# Swapping residues in an antibody against TdcF

The target is the reactive intermediate deaminase TdcF.

Target sequence: MSDSQVIRTDAAPAPAHTFSQGIRKGGMLQVSGQGPMDPETNKYIGEGDVRAQTRRTLENVKAILAAGGAGVEDVLMFRVYLTKREDFAAMNEVYGEFIAENVKSDQLPCRTTVFVDLPHEVMLVEIDALAVVG

Starting antibody Fv: VH: EVQLVQSGAEVKKPGASVKVSCKASGYNLTNFSIHWVRQAPGQGLEWIGYIFIAYGRITYRRKFQGRVTMTADTSTSTVYMELSSLRSEDTAVYYCARFVRSGSPGERDYWGQGTLVTVSS VL: DVQVTQSPSSLSASVGDRVTITCRSSQSVENYLGINFFSWYLHKPGKAPQLLIYEASIRASGVPDRFSGSGSGTDFTLTISSLQPEDFATYYCQQADGFLRTFGQGTKVEIK

The predicted pose of the binder on its target:
Amino acid sequence: MSDSQVIRTDAAPAPAHTFSQGIRKGGMLQVSGQGPMDPETNKYIGEGDVRAQTRRTLENVKAILAAGGAGVEDVLMFRVYLTKREDFAAMNEVYGEFIAENVKSDQLPCRTTVFVDLPHEVMLVEIDALAVVG
Amino acid sequence: EVQLVQSGAEVKKPGASVKVSCKASGYNLTNFSIHWVRQAPGQGLEWIGYIFIAYGRITYRRKFQGRVTMTADTSTSTVYMELSSLRSEDTAVYYCARFVRSGSPGERDYWGQGTLVTVSS
Amino acid sequence: DVQVTQSPSSLSASVGDRVTITCRSSQSVENYLGINFFSWYLHKPGKAPQLLIYEASIRASGVPDRFSGSGSGTDFTLTISSLQPEDFATYYCQQADGFLRTFGQGTKVEIK
């Protein structure tokens, strides 16, 4: 129970050797910040298109949650990082669709959204998540 | 103790089909892609394609498009590769593999033992 | 399609020799973090291919330190610092960027 478990899945982009896709310790599962990378091609997608990028990014987070034994409904907190203020409404619309698809109760996860620079010029969005299972 | 165990050798006539199985144990098959690679006598390694159950994704190298079909049975943790319209140049050892995709130092691939498919005219 | 060109196609060497094999990918395999998704394999008849190096320079589990990989972007090198009797085999490089894979044509290392 006190041991950590590194989460690995081909359903999300390969991590760098300096971090994990996710880590489960006890009932907590932390998903590393995901970007809009297609795990099959290992390329960022949706240049200039925050809607496509948000969808890809959330699917990457969901895949890591699933590999760690969690669902989106187990998420306590999503943290959303955007590079452009004008992208907030479009990101928020896709996020809302994703939540409606994956959370069937009225108990929605917490969320923080901030505006920052991101590590690759194509990235408009990055998202991480903390889930609690059990 | 990840293991990939393949079905036994096959002898086929030209024009037939062959279906090779690859049973996975020691991990959750849905979390990782399974790739197929062959080597014909005197030839190099040739990547055929992959199946990834979690996404329902299957991709074939263009050369094999239309002749290869990959399927999976998650209840038995088994993937299959079927190659149709066999020719003599399809004689090869066929491998299934789970490739490393990055992570900690000292990782490894996992390969099946290989399945010899002989196409005799 | 990503093409991978490997050279030489064969070489003769003695035990103790330093052996160098090169590969060139038609597209860069380097990501924004500087990770190069390029692998090297050893293959002997009757056995499955054995991973030697992944991410251009990381030795796989159980691989002796006489094997090393280097390179970035499109150009990659496998070095065997002191060839041992068990190292006579065929070596393959592999483009490993994403799920699509391309093997080089192979380099047969023969005893002189």

Every structure and outcome described here is a computed prediction, and none has been measured in an experiment.

## H:Asn31Glu and L:Phe99Lys

H:Asn31 hydrogen-bonds through its backbone to the target's Thr9 and Asp10 and rests against Ala67. (H: and L: mark the heavy and light chains, target residues have no prefix, and each chain is numbered sequentially.) L:Phe99 lies against Asp10, Pro39 and Glu40.

Judged against the template, meaning the best design so far, these swaps confer greatly diminished predicted binding. No reliable complex emerges, so there are no contacts to explain why.

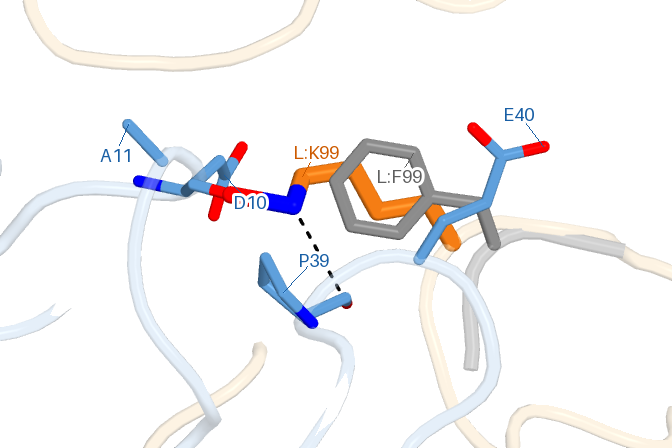
L:Phe99Lys near Asp10, Pro39 and Glu40, with the old side chain gray, the new one orange and target residues blue. Dashes in these pictures mark polar contacts in a single prediction; the text follows the consensus of the predictions, so the two can differ.

## H:Tyr50Gln and H:Arg101Lys

H:Tyr50 hydrogen-bonds to Glu40, while H:Arg101 forms a salt bridge with Asp10.

Relative to the template, this variant seems to strongly disfavor complex formation in the model. Its placement on TdcF is uncertain. Both replacements are shorter and may miss their acidic partners, but neither can be singled out.

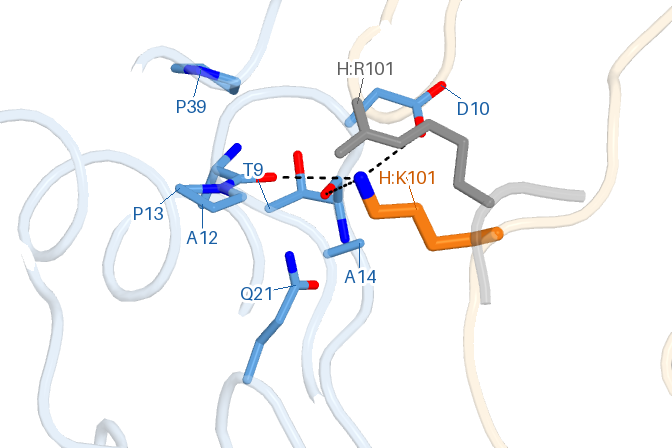
H:Arg101Lys near Asp10, Ala14 and Pro39.

## H:Ser104Phe and L:Leu33Asp

H:Ser104 only grazes Arg8, and L:Leu33 brushes Ala16 and Phe19.

If these swaps are made, binding is predicted to be better, and this variant becomes the template. H:Phe104 settles against Val6 and Arg8, while L:Asp33 hydrogen-bonds to His120. Both turn marginal contacts into definite ones, so either could be responsible.

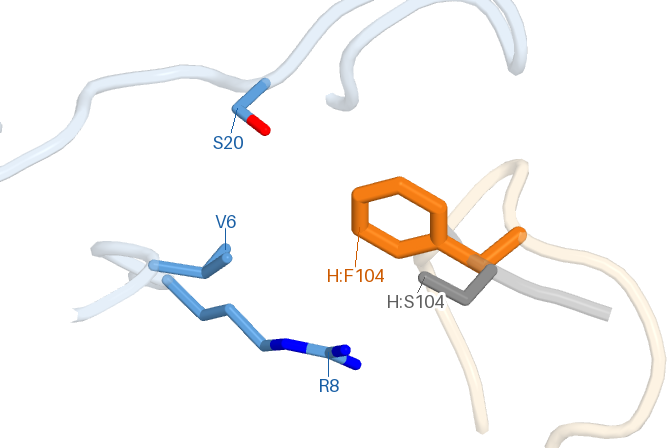
H:Ser104Phe beside Val6, Arg8 and Ser20.

## H:Tyr50Leu and L:Gly98Ser

H:Tyr50 offers its hydroxyl to Glu40, and L:Gly98 skims Glu40, Thr41 and Asn42.

Judged against the template, the pair confers diminished predicted binding. H:Leu50 has no lasting contact, and L:Ser98 stays peripheral. H:Tyr55 gains a hydrogen bond to Asp38, but L:Asp97 loses its bonds to Asn42 and Lys43. Leucine's inability to hydrogen-bond with Glu40 plausibly contributes.

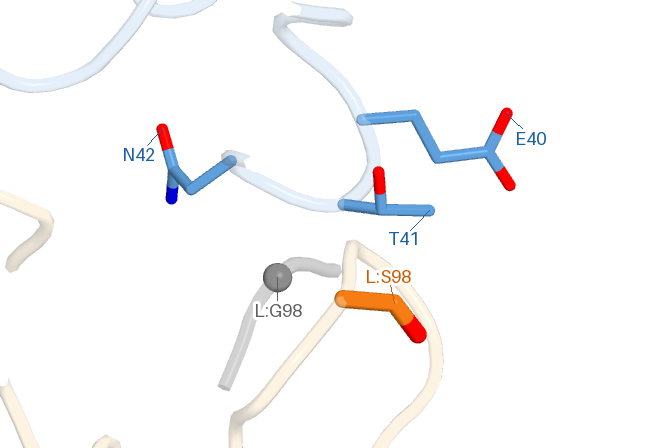
L:Gly98Ser beside Glu40, Thr41 and Asn42.

## H:Arg101His and L:Tyr32Glu

H:Arg101 pairs with Asp10, touches Ala14 and bonds to the Pro39 backbone. L:Tyr32 leans on Met37, Tyr44 and His120.

The swaps seem to leave modelled complex formation about the same, so the template stays. H:His101 hydrogen-bonds to Asp10 and the backbones of Thr9, Ala12 and Ala14, while L:Glu32 bonds to Tyr44 and His120. These gains may offset the lost salt bridges to Asp10 and, from L:Asp97, to Lys43.

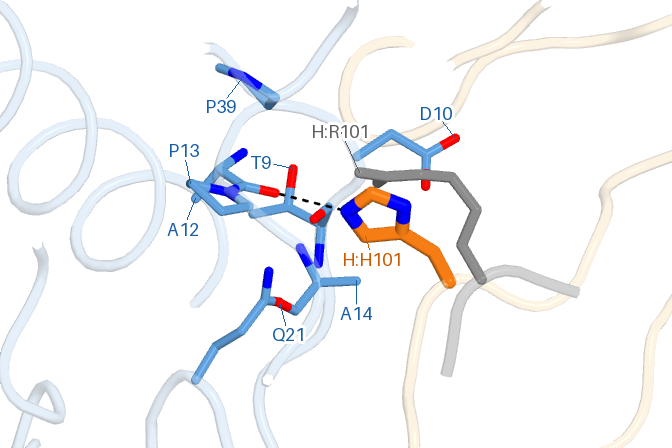
H:Arg101His among Thr9, Asp10, Ala12 and Ala14.

## H:Asn31Asp and L:Phe99Arg

H:Asn31 holds Thr9 and Asp10 through its backbone and touches Ala67. L:Phe99 covers Asp10, Pro39 and Glu40.

With both swaps, predicted binding is likely to be poorer. L:Arg99 gains a salt bridge to Glu40 but leaves Pro39, and H:Asp31 leaves Ala67. Light-chain hydrogen bonds to His120 and Asn42 also disappear, and together these losses may outweigh the new charge pair.

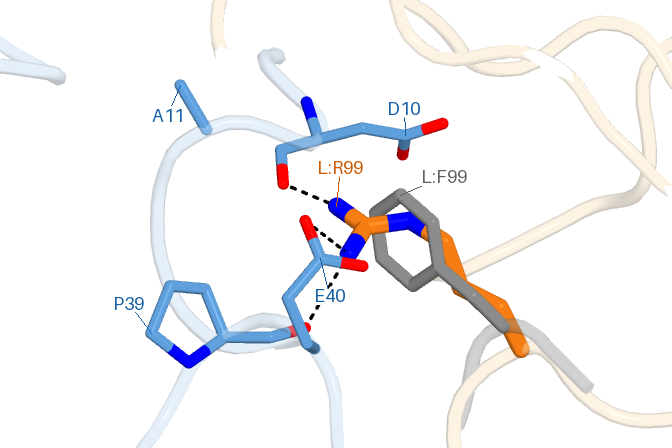
L:Phe99Arg near Asp10, Pro39 and Glu40.

## H:Asn31Leu and L:Asp97Phe

H:Asn31 sits against Thr9, Asp10 and Ala67. L:Asp97 hydrogen-bonds to Asn42 and forms a salt bridge with Lys43.

Judged against the template, this variant confers improved predicted binding and takes its place. H:Leu31 keeps the asparagine's contacts. L:Phe97 lies along Asn42 and Lys43, bonding to Asn42 through its backbone. Added nonpolar surface may explain the gain, even though H:Arg101 loses its salt bridge to Asp10.

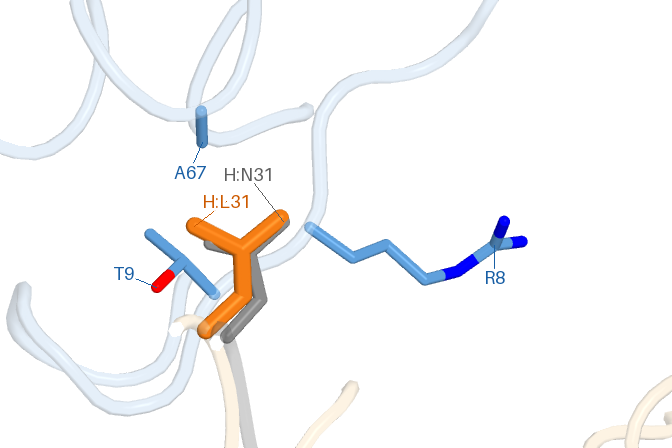
H:Asn31Leu beside Arg8, Thr9 and Ala67.

## H:Phe32Lys, H:Phe104His, L:Ile35Val and L:Phe97His

H:Phe32 covers Arg8 through Asp10, and H:Phe104 meets Val6, Arg8 and Ser20. L:Ile35 touches Ala16 and His17, and L:Phe97 touches Asn42 and Lys43.

Relative to the template, these swaps are predicted to disfavor complex formation sharply. H:Lys32 and H:Arg101 form salt bridges with Asp10, and L:His97 bonds to the Thr41 backbone. However, H:His104 retains only Val6, and L:Val35 hardly reaches Ala16. Packing shrinks at every swapped position, probably costing more than the polar contacts repay.

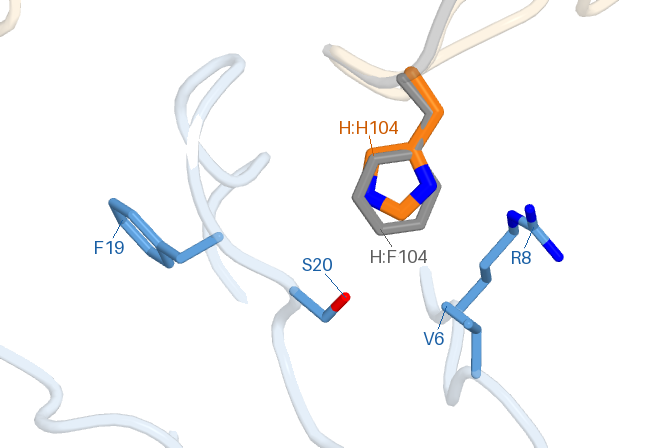
H:Phe104His near Val6, Arg8 and Ser20.

## H:Leu31Glu, H:Ser33Arg, H:Phe52Leu and L:Phe99Arg

H:Leu31 touches Ala67, and H:Ser33 hydrogen-bonds to Asp10. H:Phe52 rests on Asp10 and Ala11, and L:Phe99 on Asp10, Pro39 and Glu40.

If all are swapped, binding is expected to be better, and this variant is carried forward. H:Arg33 forms a salt bridge with Asp10, as L:Arg99 does with Asp38 and Glu40. H:Glu31 bonds to Thr9 and keeps Ala67, while H:Leu52 keeps only Asp10. Charge matching is a plausible cause. Yet H:Glu31 and L:Arg99 each appear in an earlier, poorer variant, so their value may depend on the accompanying swaps.

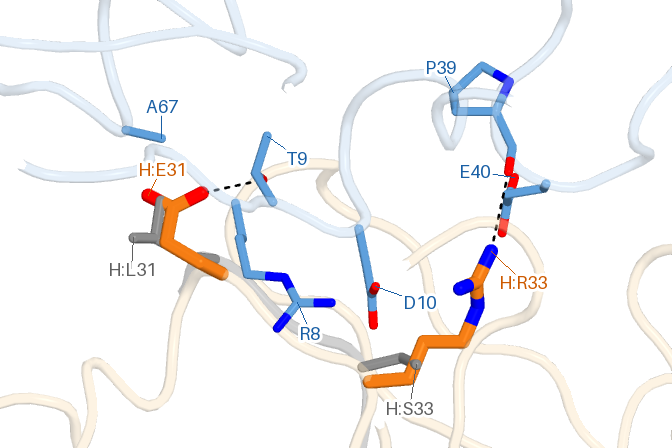
H:Leu31Glu and H:Ser33Arg with Thr9, Asp10, Pro39 and Ala67.

## H:Tyr50Trp and H:Arg101Tyr

H:Tyr50 bonds to Glu40. H:Arg101 now pairs with Asp10 and bonds to the backbones of Thr9, Ala12 and Pro39.

Judged against the template, the swaps confer weaker computed binding. H:Trp50 rests on Glu40, and H:Tyr101 on Asp10 and Ala14, but neither keeps the polar bonds. Packing alone appears to be a poor substitute here.

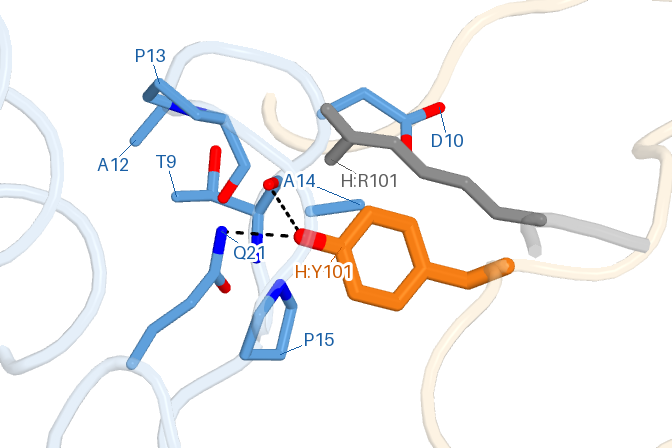
H:Arg101Tyr among Thr9, Asp10, Ala12 and Ala14.

## H:Ala54Thr and H:Phe104Tyr

H:Ala54 just reaches Ala11, while H:Phe104 nestles against Arg8, Ala14, Pro15 and Gln21.

Relative to the template, the pair seems to disfavor modelled complex formation. H:Thr54 meets Ala11 more fully, and H:Tyr104 adds hydrogen bonds to the Ile7 and Gln21 backbones. These local gains do not explain the result, though H:Arg101 does lose its Asp10 packing and Ala12 bond.

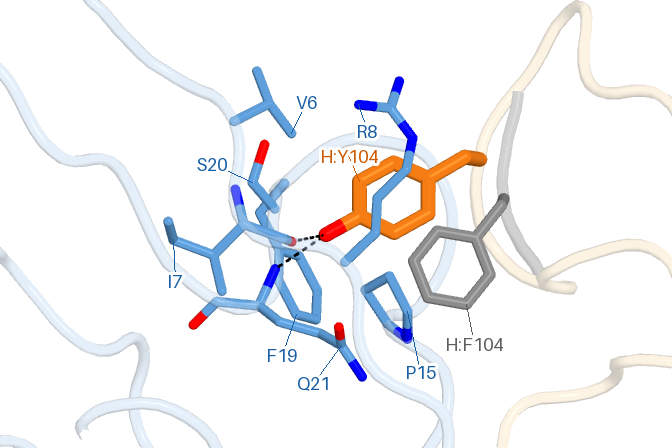
H:Phe104Tyr near Ile7, Arg8, Pro15 and Gln21.

## H:Tyr55Leu, H:Ser102Gly and L:Arg101Trp

H:Tyr55 touches Ala11, Pro39 and Glu40 and hydrogen-bonds to the target's Arg56. H:Ser102 grazes Ala14, and L:Arg101 has no persistent target contact.

If these swaps are made, predicted binding improves, giving a new template. H:Leu55 keeps only Ala11 and Glu40, H:Gly102 remains marginal, and L:Trp101 finds no steady partner on TdcF. The direct contacts offer no clear reason. The loops may settle differently, since L:Ile35 gains His17 and L:Phe37 gains Ala14.

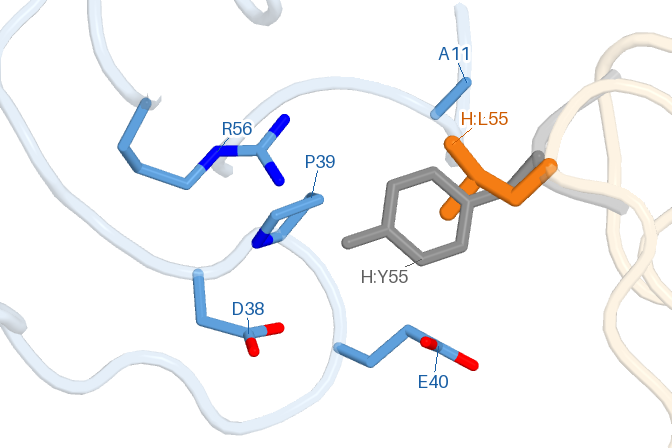
H:Tyr55Leu near Ala11, Pro39, Glu40 and Arg56.

## H:Tyr50Met and H:Gly103Tyr

H:Tyr50 bonds to Glu40, and H:Gly103 shares a backbone hydrogen bond with His17.

Judged against the template, this variant confers diminished predicted binding. H:Met50 scarcely reaches Glu40. H:Tyr103 spreads over Ala16 through Thr18 and shifts its backbone bond to Pro15, while H:Arg101 loses contacts with Asp10, Ala12 and Ala14. The missing Glu40 bond, a displaced loop or both could be responsible.

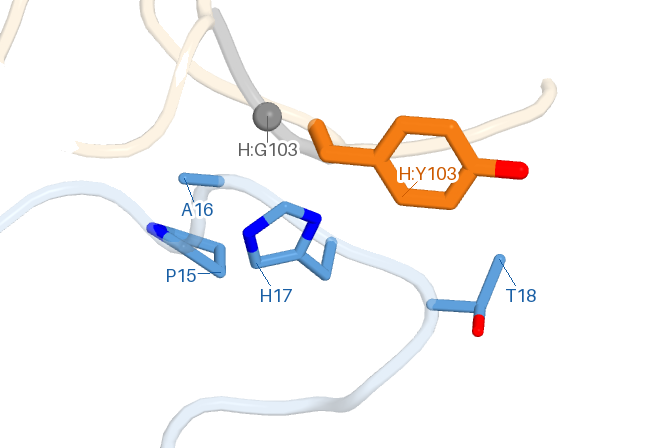
H:Gly103Tyr beside Pro15, Ala16, His17 and Thr18.

## L:Ile35Leu and L:Phe37Tyr

L:Ile35 rests on Ala16 and His17, and L:Phe37 on Ala14 and Asn42.

Relative to the template, the swaps seem to leave predicted complex formation essentially unaffected, and they are not kept. L:Leu35 retains both partners. L:Tyr37 keeps Asn42 but loses Ala14, which H:Phe104 picks up. These conservative changes probably just redistribute similar packing.

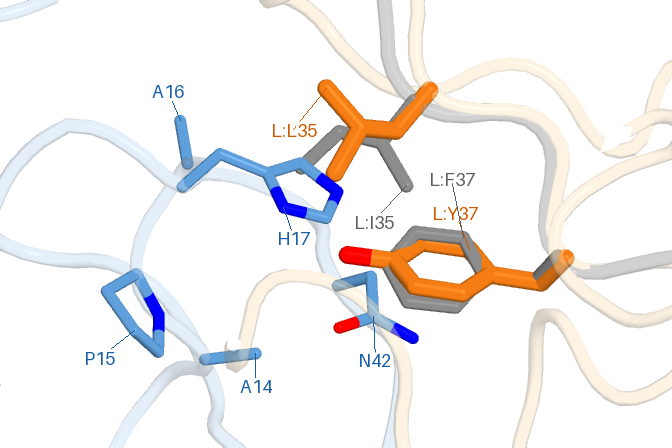
L:Ile35Leu and L:Phe37Tyr with Ala14, Ala16, His17 and Asn42.

## The final design

The best design overall is the template completed by H:Tyr55Leu, H:Ser102Gly and L:Arg101Trp. It also carries H:Asn31Glu, H:Ser33Arg, H:Phe52Leu, H:Ser104Phe, L:Leu33Asp, L:Asp97Phe and L:Phe99Arg. Its interface is confidently modelled, and it is predicted to bind far better than the starting antibody.

Final sequence: VH: EVQLVQSGAEVKKPGASVKVSCKASGYNLTEFRIHWVRQAPGQGLEWIGYILIALGRITYRRKFQGRVTMTADTSTSTVYMELSSLRSEDTAVYYCARFVRGGFPGERDYWGQGTLVTVSS VL: DVQVTQSPSSLSASVGDRVTITCRSSQSVENYDGINFFSWYLHKPGKAPQLLIYEASIRASGVPDRFSGSGSGTDFTLTISSLQPEDFATYYCQQAFGRLWTFGQGTKVEIK

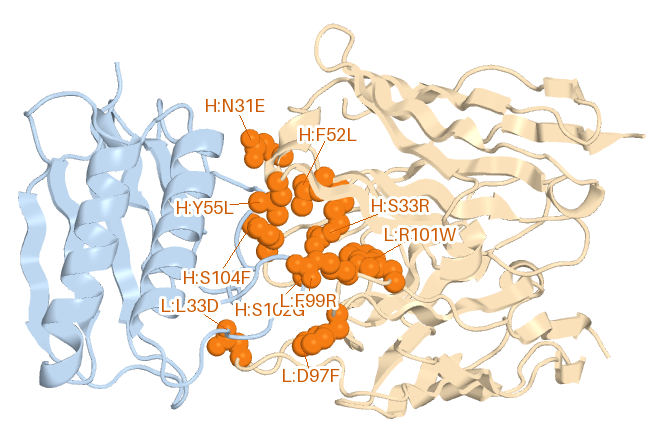
The whole final complex, with TdcF pale blue, the antibody pale orange and side chains that differ from the start as orange spheres.

## What TdcF wants from a binder

The predictions favor positive charges and hydrogen-bond donors facing the target's acidic loop residues. H:Arg33 and H:Arg101 meet Asp10, L:Arg99 spans Asp38 and Glu40, and H:Arg57 and H:Tyr50 also hold Glu40. Histidine at H:101 appears tolerable, at least alongside L:Glu32.

Around this center, they favor aromatic or aliphatic packing: H:Phe32 and H:Phe104 on Arg8, L:Ile35 or leucine on Ala16 and His17, and L:Phe97 on Asn42 and Lys43. They also favor a side chain at H:31 that reaches Ala67, and a hydrogen-bond partner for His120 at L:33.

Because the swaps come in groups, these preferences are inferences. With that caution, the predictions argue against replacing H:Tyr50, since every variant lacking it fares worse. They also disfavor lysine or tyrosine at H:101, bulk at H:103, and trading the phenylalanines at H:32, H:104 and L:97 for more polar side chains.